The target is a late embryogenesis abundant protein from Truepera.

Target sequence: MANDYNRYNKDKDRNQKKEELKDAAKDTAQDLKNKANEVQQEVKERAEDVREKVAERTSEAREQVQARVDDAKREAGARAEQGFEQNKGQVVSQISSVAHAFRRAGEQLREENQGELAGYAERIADQVERVSSYIEGKGLRGIASDLESLARQRPGLFVGGALVVGLVTARFLRSSSSSRS

Starting binder: SREERIRRRLDRQMDELGDMLLELAELLFEGDKKGIKRTAKEIIEKAPEIFATVAQIPEDEPDPEDFPIVLYAALMAIIAINLVREVEAESD

Predicted starting complex, target first:
Amino acid sequence: MANDYNRYNKDKDRNQKKEELKDAAKDTAQDLKNKANEVQQEVKERAEDVREKVAERTSEAREQVQARVDDAKREAGARAEQGFEQNKGQVVSQISSVAHAFRRAGEQLREENQGELAGYAERIADQVERVSSYIEGKGLRGIASDLESLARQRPGLFVGGALVVGLVTARFLRSSSSSRS
Amino acid sequence: SREERIRRRLDRQMDELGDMLLELAELLFEGDKKGIKRTAKEIIEKAPEIFATVAQIPEDEPDPEDFPIVLYAALMAIIAINLVREVEAESD
Repeated sequence: MANDYNRYNKDKDRNQKKEELKDAAKDTAQDLKNKANEVQQEVKERAEDVREKVAERTSEAREQVQARVDDAKREAGARAEQGFEQNKGQVVSQISSVAHAFRRAGEQLREENQGELAGYAERIADQVERVSSYIEGKGLRGIASDLESLARQRPGLFVGGALVVGLVTARFLRSSSSSRS
Repeated sequence: SREERIRRRLDRQMDELGDMLLELAELLFEGDKKGIKRTAKEIIEKAPEIFATVAQIPEDEPDPEDFPIVLYAALMAIIAINLVREVEAESD
């Protein structure tokens, strides 16, 4: 009797805790979405302000700024491609490790008689392994080209990702310079 | 339809990923290491949700844009993983 009562309450508490975690995660996601919308708007406004200031300057200053921007873009693009190729094996390995983690989760779920969830985890593992094979056969420019349709449909996502990639790349480049002796 | 609900959820999850990426960009610009780590971890957690949602789409109704979604989420998660490792190493 007491063990049955404690088991019932423990199962009920576990379900409530799962639902509370889902609600908390949803609330957190909504708060972050609201803040990110504000940041997205600010980024758009800053980009337009910078563009206007460049357009309003003299043609000589504008040409010089544009040439320096073009040179920086060309050098950053070449360094990004070189860094991607140098790290491709590690990227592929990291993605494969994620696939293995999902496959191991699927095996555990199947042992726990969660066959439907196990199937989803195994399909996720398959999808992630296809990404790994795709990256192994492509350069950075090819990957960017294949993502073009996503950028058209979801410009906010593309802007956010491009900013993160650019800032992370700049961070790595500064770190590489620092580590030289 | 069921597929329509799944695709609406996927749209919402991709919007949330975009919001998280913009937040992460702001935090990277500010150099807020604690915020960078927290938001990068949320991106790492969002990617499996997106993978799971795509996995629910019937295999007999493929959309050529489903793979770019999986690819993009995987790439952002890998970047986020490496960023967390970098920031944690700097805290030592």

All structures and binding effects here are predicted, not measured.

## Candidate 1

The binder's first helix takes Glu23→Gly, Ala25→Arg and Leu28→Val. Glu23 has no lasting target contact, Ala25 rests against target Leu163, and Leu28 against target Val164 and Leu167.

Owing to these substitutions, the predicted complex weakens sharply, and the starting binder remains the working design. No reliable pose emerges. A charge facing a nonpolar surface, a shortened leucine and a helix-loosening glycine could each contribute.

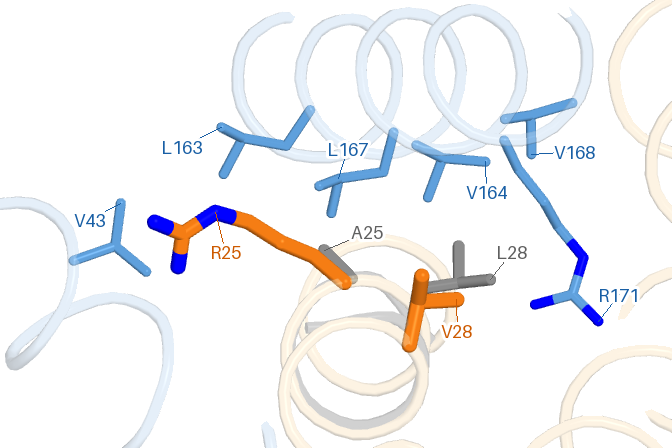
Leu28→Val and Ala25→Arg overlaid on the earlier pose near target Leu163, Val164 and Leu167, with old side chains gray, new ones orange and target residues blue. Each close-up shows one of several predicted models, with close polar atoms joined by dashes; the text follows the consensus of the predictions, so the two can differ.

## Candidate 2

The substitutions are Lys33→Asp in helix 2, Pro62→Gln in the following loop and Ala74→Thr in helix 3. Of the old residues, only Ala74 reaches the target, grazing Val131.

The predicted effect on binding is positive, and this becomes the working design. Asp33 forms a salt bridge with target Arg171, Thr74 sits against target Ile95 and Val131, and Gln62 brushes target Gln127. Charge pairing and fuller packing plausibly outweigh the bonds that binder Ile57 and Glu59 lose to target Arg123.

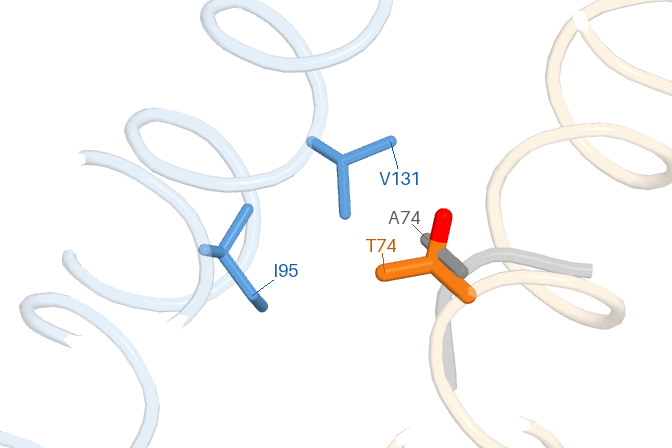
Ala74→Thr with target Ile95 and Val131.

## Candidate 3

This candidate combines Ala55→Glu in helix 2 with Tyr72→Gly and Leu83→Gln in helix 3. Ala55's backbone hydrogen-bonds to target Arg123, and Leu83 contacts target Val168. Tyr72 lies against target Leu147, Leu150 and Leu157 and hydrogen-bonds to the backbone at Leu157 and Gly161.

Judged against the working design, the modelled hold is far looser. The pose shifts, Gly72 loses the target, Glu55 only skims Arg123, and Gln83 bonds to the Val168 backbone. Removing a ring that supplies both packing and hydrogen bonding is probably the main cost.

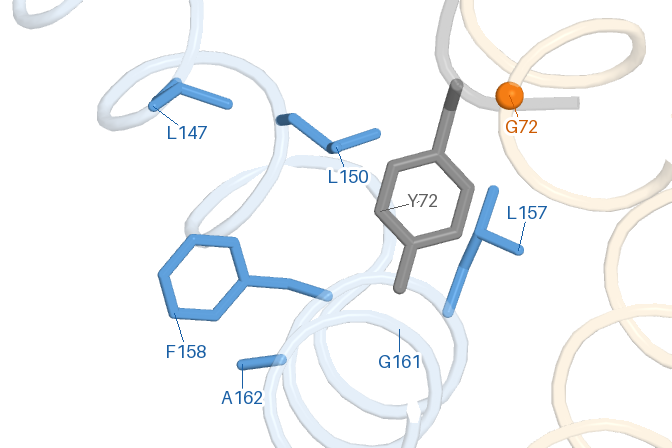
Tyr72→Gly with target Leu147, Leu150, Leu157 and Gly161.

## Candidate 4

Helix 1 takes Met14→Ser and Gly18→Val. Met14 leans on target Arg154, and Gly18 just reaches target Leu157.

The predicted verdict on this pair is destabilizing for binding. Ser14 hydrogen-bonds to Arg154 and Val18 meets target Gly156 and Leu157, but binder Leu22 leaves target Gly160. Valine may prop apart helices that glycine lets approach closely.

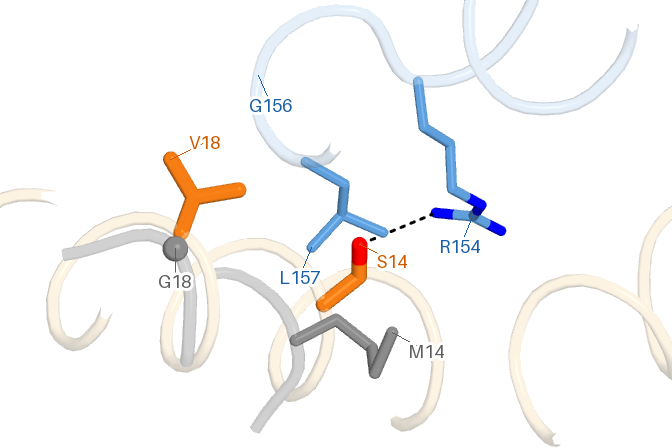
Met14→Ser and Gly18→Val with target Arg154, Gly156 and Leu157.

## Candidate 5

Asp11→Gln and Leu21→Tyr in helix 1 join Glu86→Gln in helix 3. Asp11 and Glu86 form salt bridges with target Arg154 and Arg171, respectively, while Leu21 covers target Gly160 and Val164.

With these substitutions, affinity is expected to decrease. Both bridges go, though Gln11 hydrogen-bonds to Arg154. Tyr21 extends to target Gly161, where binder Tyr72 loses its hydrogen bond, so the new ring may be crowding its neighbor.

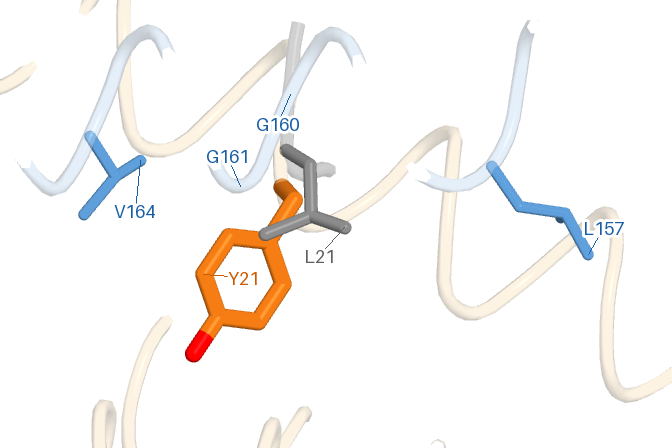
Leu21→Tyr with target Gly160, Gly161 and Val164.

## Candidate 6

Leu21→Phe in helix 1 accompanies Leu71→Ala and Glu90→Asp in helix 3. Leu21 covers target Gly160 and Val164, Leu71 nestles among target Tyr134, Ile135 and Leu147, and Glu90 pairs with target Arg171.

This binder is a much weaker predicted hit than the working design. Ala71 reaches only target Val131, likely leaving a hollow, and the shorter Asp90 forfeits the salt bridge. Phe21 extends to target Gly161, and binder Tyr72 again loses its bond there.

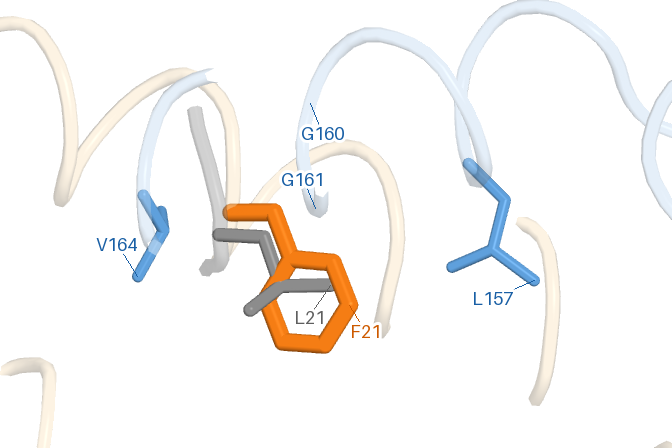
Leu21→Phe with target Leu157, Gly160, Gly161 and Val164.

## Candidate 7

The substitutions are Ala25→Glu in helix 1 and Ala55→Ser in helix 2. Ala25 touches target Leu163, and Ala55's backbone bonds to target Arg123.

The computed complex weakens as a result. Glu25 lies against target Leu163 and Leu167, probably poor company for a carboxylate. Ser55 touches Arg123 without the backbone bond, and binder Thr74 loses target Ile95.

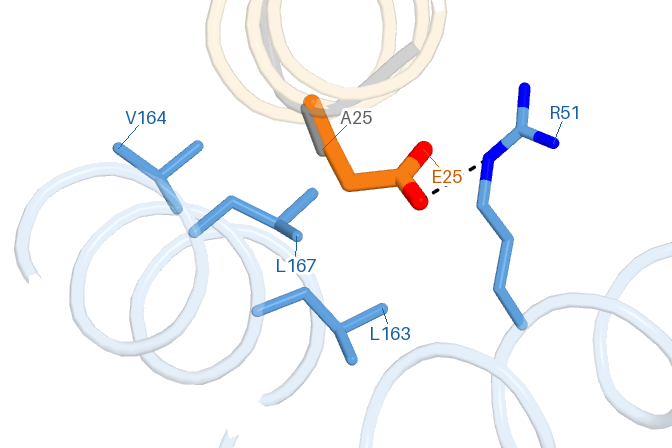
Ala25→Glu near target Leu163 and Leu167, with the old binder overlaid on the new pose.

## Candidate 8

Helix 3 takes Leu71→Lys, Tyr72→Ala and Thr74→Ala. Leu71 contacts target Tyr134, Ile135 and Leu147, Tyr72 spans target Leu147, Leu150 and Leu157, and Thr74 meets target Ile95 and Val131.

The predicted effect on binding is strongly negative, and the binder's placement becomes uncertain. Putting a charge among nonpolar residues while trimming its neighbors probably dismantles the center of the interface.

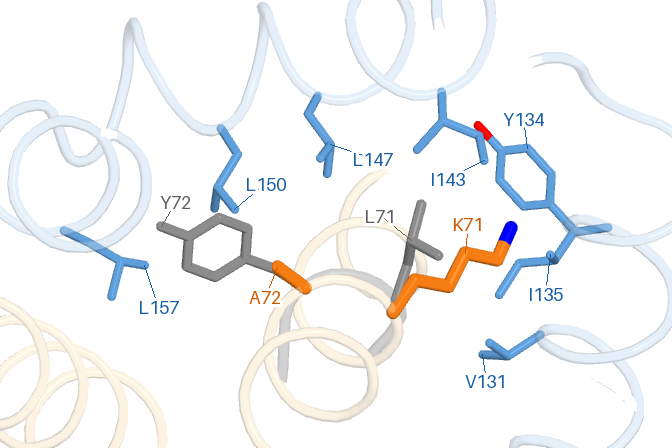
Tyr72→Ala and Leu71→Lys overlaid on the earlier pose near target Tyr134, Ile135, Leu147 and Leu157.

## Candidate 9

Asp11→Tyr in helix 1 comes with Thr74→Trp and Ile79→Leu in helix 3. Asp11 pairs with target Arg154, Thr74 contacts target Ile95 and Val131, and Ile79 touches target Val168.

The modelled grip is much looser than the working design's. Tyr11 touches Arg154 without a salt bridge, Trp74 keeps only Ile95, and Leu79 moves to target Val164 and Val165. The pose shifts, pulling binder Phe67 off target Val131 and Tyr134, which suggests tryptophan is too large here.

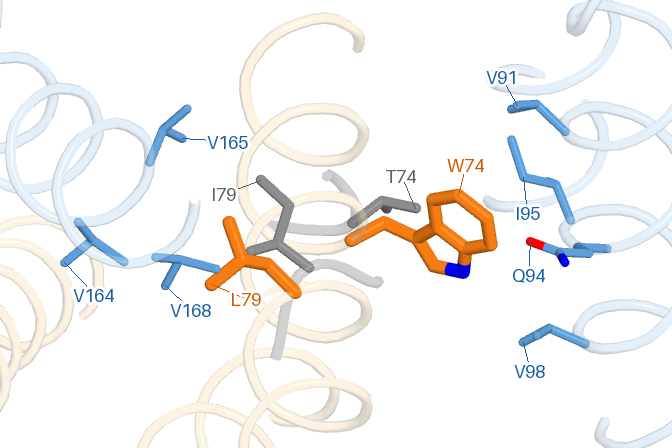
Thr74→Trp and Ile79→Leu with target Ile95, Val164, Val165 and Val168.

## Candidate 10

Ala25→Tyr in helix 1 joins Leu71→Phe and Arg85→Gln in helix 3. Ala25 touches target Leu163, Leu71 sits among target Tyr134, Ile135 and Leu147, and Arg85 grazes target Gln94.

The combination is predicted to be heavily destabilizing for binding. Yet Phe71 adds target Val131 and Ile143, and Tyr25 adds target Leu167, while Gln85 loses touch and binder Leu28 leaves target Val168. The contacts explain little, though the rings may overfill their spaces.

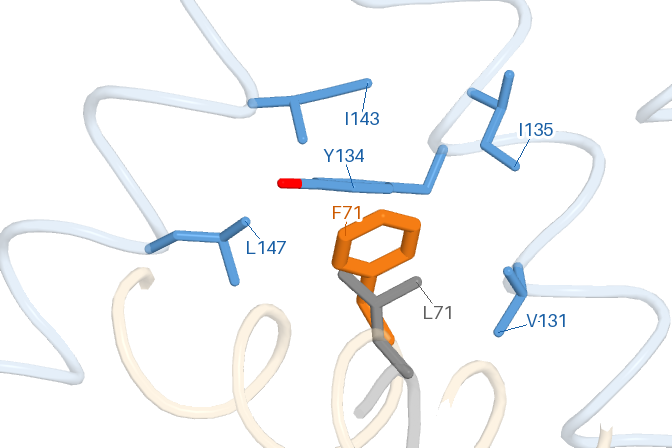
Leu71→Phe with target Val131, Tyr134, Ile135, Ile143 and Leu147.

## Candidate 11

Each helix changes, through Leu28→Glu, Val54→Ile and Phe67→Tyr. Leu28 covers target Val164, Leu167 and Val168, Val54 touches target Gln127, and Phe67 lies across target Arg130, Val131 and Tyr134.

Predicted affinity falls with this set. Glu28 gains a salt bridge to target Arg171 but abandons both valines, Tyr67 loses Val131, and Ile54 only brushes Gln127. The charge pair apparently cannot repay the lost nonpolar packing.

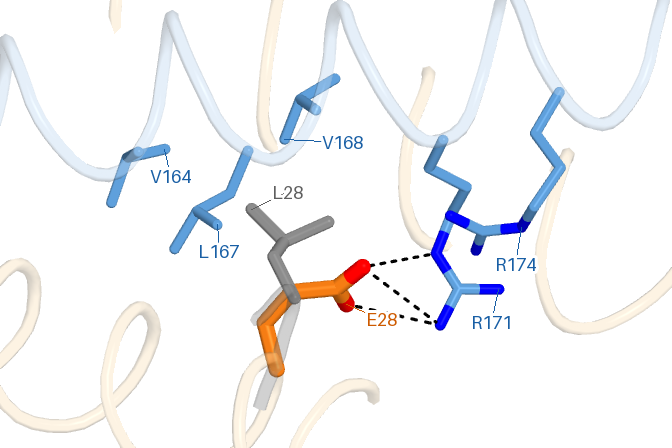
Leu28→Glu with target Val164, Leu167, Val168 and Arg171.

## Candidate 12

The substitutions are Leu22→Phe, Phe51→Met and Pro68→Phe, in helices 1, 2 and 3. Leu22 touches target Gly160, Phe51 contacts target Ile124 and Val128, and Pro68 skims target Asp146, Leu147, Ser149 and Leu150.

This binder is a stronger predicted hit and becomes the working design. Phe22 spreads over target Gly156, Val159, Gly160 and Leu163, where the glycines plausibly leave a flat seat for a ring. Met51 keeps its predecessor's partners, and Phe68 settles against Asp146. Their separate contributions are unresolved.

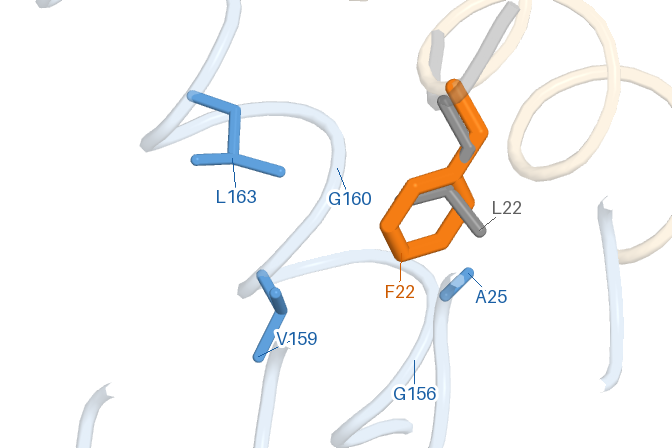
Leu22→Phe with target Gly156, Val159, Gly160 and Leu163.

## Candidate 13

Leu21→Met, Ala52→Tyr and Thr74→Met again alter every helix. Leu21 covers target Gly160 and Val164, Ala52 grazes target Ile124, and Thr74 meets target Ile95 and Val131.

These changes weaken the modelled complex. Met21 keeps the same partners, Tyr52 lies against target Tyr120 and Ile124, and Met74 adds target Val128. Binder Met51 loses both Ile124 and Val128, so its enlarged neighbors may be displacing it.

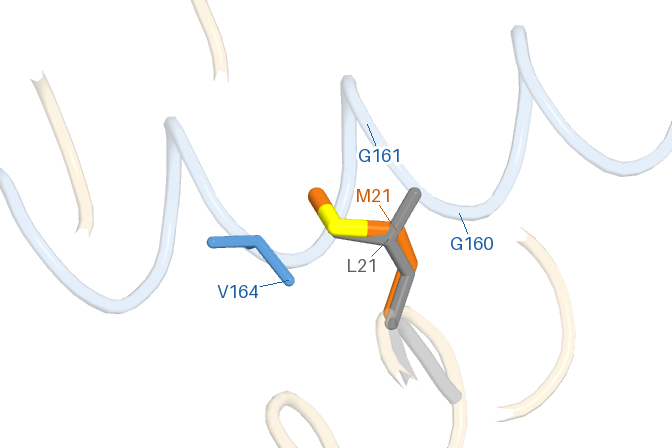
Leu21→Met near target Gly160 and Val164, with the old binder overlaid on the new pose.

## Candidate 14

Helix 3 takes Phe67→Lys, Leu71→Phe and Tyr72→Lys. Phe67 and Leu71 share target Val131 and Tyr134, while Tyr72 contacts target Leu150 and Leu157 and bonds to the nearby backbone.

The computed effect on binding is severely negative, with no dependable pose. Lysines are likely poor stand-ins for rings on this largely nonpolar surface, especially near target Arg130 and Arg154.

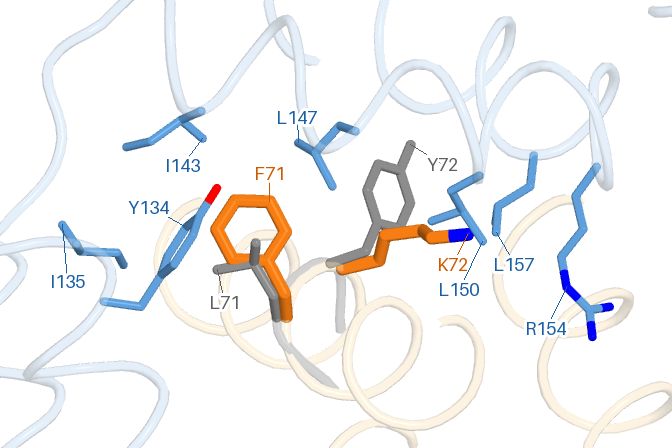
Tyr72→Lys and Leu71→Phe overlaid on the earlier pose near target Tyr134, Leu147, Leu150 and Leu157.

## Candidate 15

Helix 1 takes Leu17→Tyr and Ala25→Pro. Leu17 rests on target Leu157, and Ala25 lightly contacts target Leu163, Val164 and Leu167.

Compared with the working design, the predicted hold is far looser. Pro25 presses closer to those residues, but Tyr17 only grazes Leu157 and binder Leu28 loses target Val168. Proline lacks a backbone hydrogen-bond donor and may distort the helix.

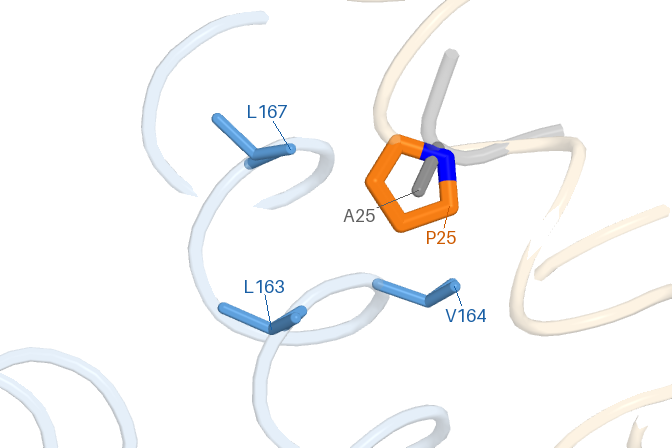
Ala25→Pro with target Leu163, Val164 and Leu167.

## Candidate 16

Helix 3 takes Ala77→Leu and Glu86→Gln. Ala77 makes no consistent target contact, while Glu86 forms a salt bridge with target Arg171 and touches target Phe172.

The predicted verdict is stabilizing for binding, and this becomes the working design. Leu77 reaches target Val98, plausibly filling unused nonpolar space. Gln86 stays against Arg171 without the bridge, which may be expendable because binder Asp33 and Glu90 also pair with that arginine.

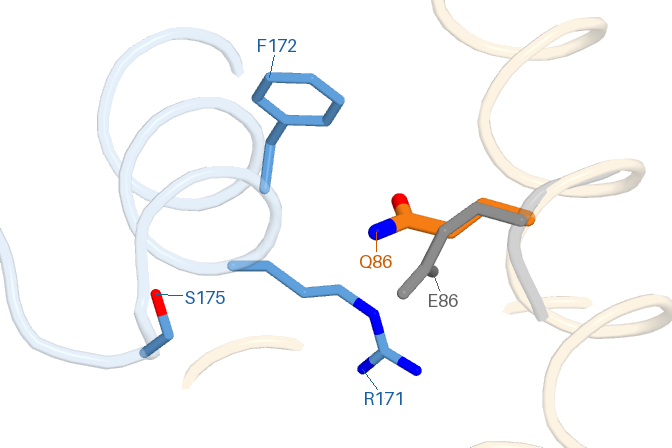
Glu86→Gln with target Arg171 and Phe172.

## Candidate 17

Phe29→Leu in helix 1 accompanies Gln56→Met in helix 2. Phe29 brushes target Leu167, and Gln56 lies against target Tyr120.

Affinity is expected to stay about the same, so the working design stands. Leu29 sits more closely against Leu167, and Met56 keeps Tyr120. These seem to be tolerant positions at the interface's edge.

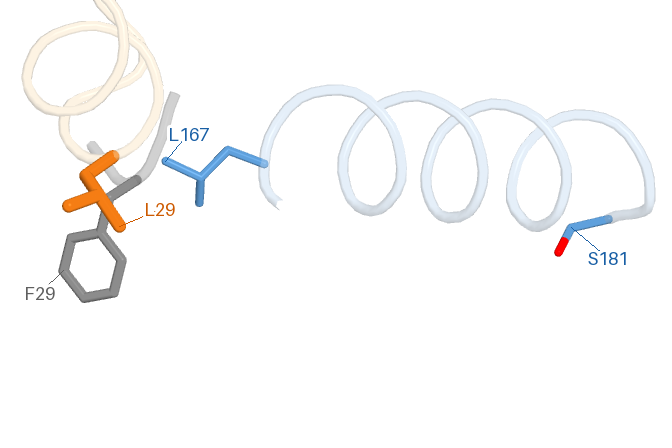
Phe29→Leu with target Leu167.

## Candidate 18

Helix 1 takes Asp11→Ser and Met14→Leu. Both old residues engage target Arg154, Asp11 by a salt bridge and Met14 by packing.

This binder is a comparable predicted hit, and the working design is retained. Ser11 scarcely reaches Arg154, but Leu14 preserves the packing and binder Asp15 takes over the salt bridge, probably compensating.

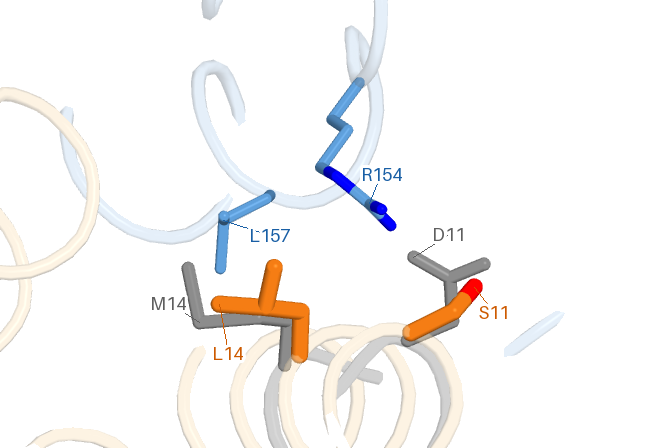
Met14→Leu and Asp11→Ser with target Arg154 and Leu157.

## The resulting design

Candidate 16 is the best overall, with a confidently modelled interface and far better predicted binding than the start. It carries Leu22→Phe, Lys33→Asp, Phe51→Met, Pro62→Gln, Pro68→Phe, Ala74→Thr, Ala77→Leu and Glu86→Gln.

Final binder: SREERIRRRLDRQMDELGDMLFELAELLFEGDDKGIKRTAKEIIEKAPEIMATVAQIPEDEQDPEDFFIVLYATLMLIIAINLVRQVEAESD

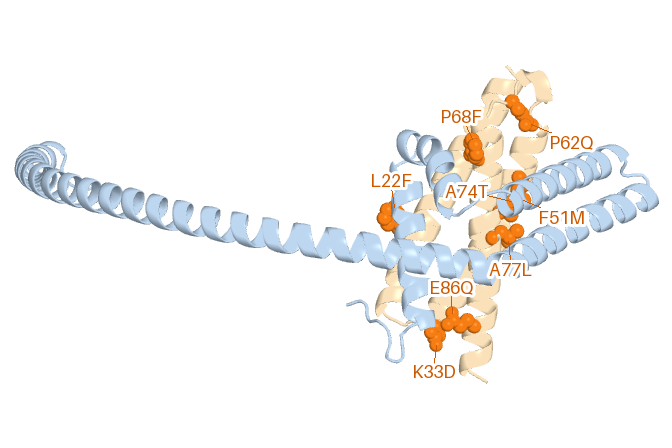
The final complex, with the target pale blue, the binder pale orange and side chains that differ from the start as orange spheres.

Because substitutions come in groups, preferences at single positions are inferences. The predictions favor a nonpolar center on binder helix 3: Phe67 and Leu71 against target Val131 and Tyr134, and Tyr72 against target Leu150 and Leu157, with its backbone hydrogen bond. Modest Thr74 suits target Ile95 and Val131, and Leu77 extends the packing to target Val98. On helix 2, Met51 serves target Phe102, Ile124 and Val128.

Along the target helix from Gly156 to Val168, the predictions favor binder leucines at 17, 21 and 28, a ring at 22, and small residues at 18 and 25. Acidic groups fit best at the margins, with binder Asp33 and Glu90 facing target Arg171, and Asp11 or Asp15 facing target Arg154.

The changes to avoid, on these predictions, are charges on the nonpolar patches, shrinking binder Leu71 or Tyr72, rings at 21 or 71, bulk at 25 or 74, and proline within helix 1. Extra contacts seem to help where space is free, and to hurt when they displace existing packing.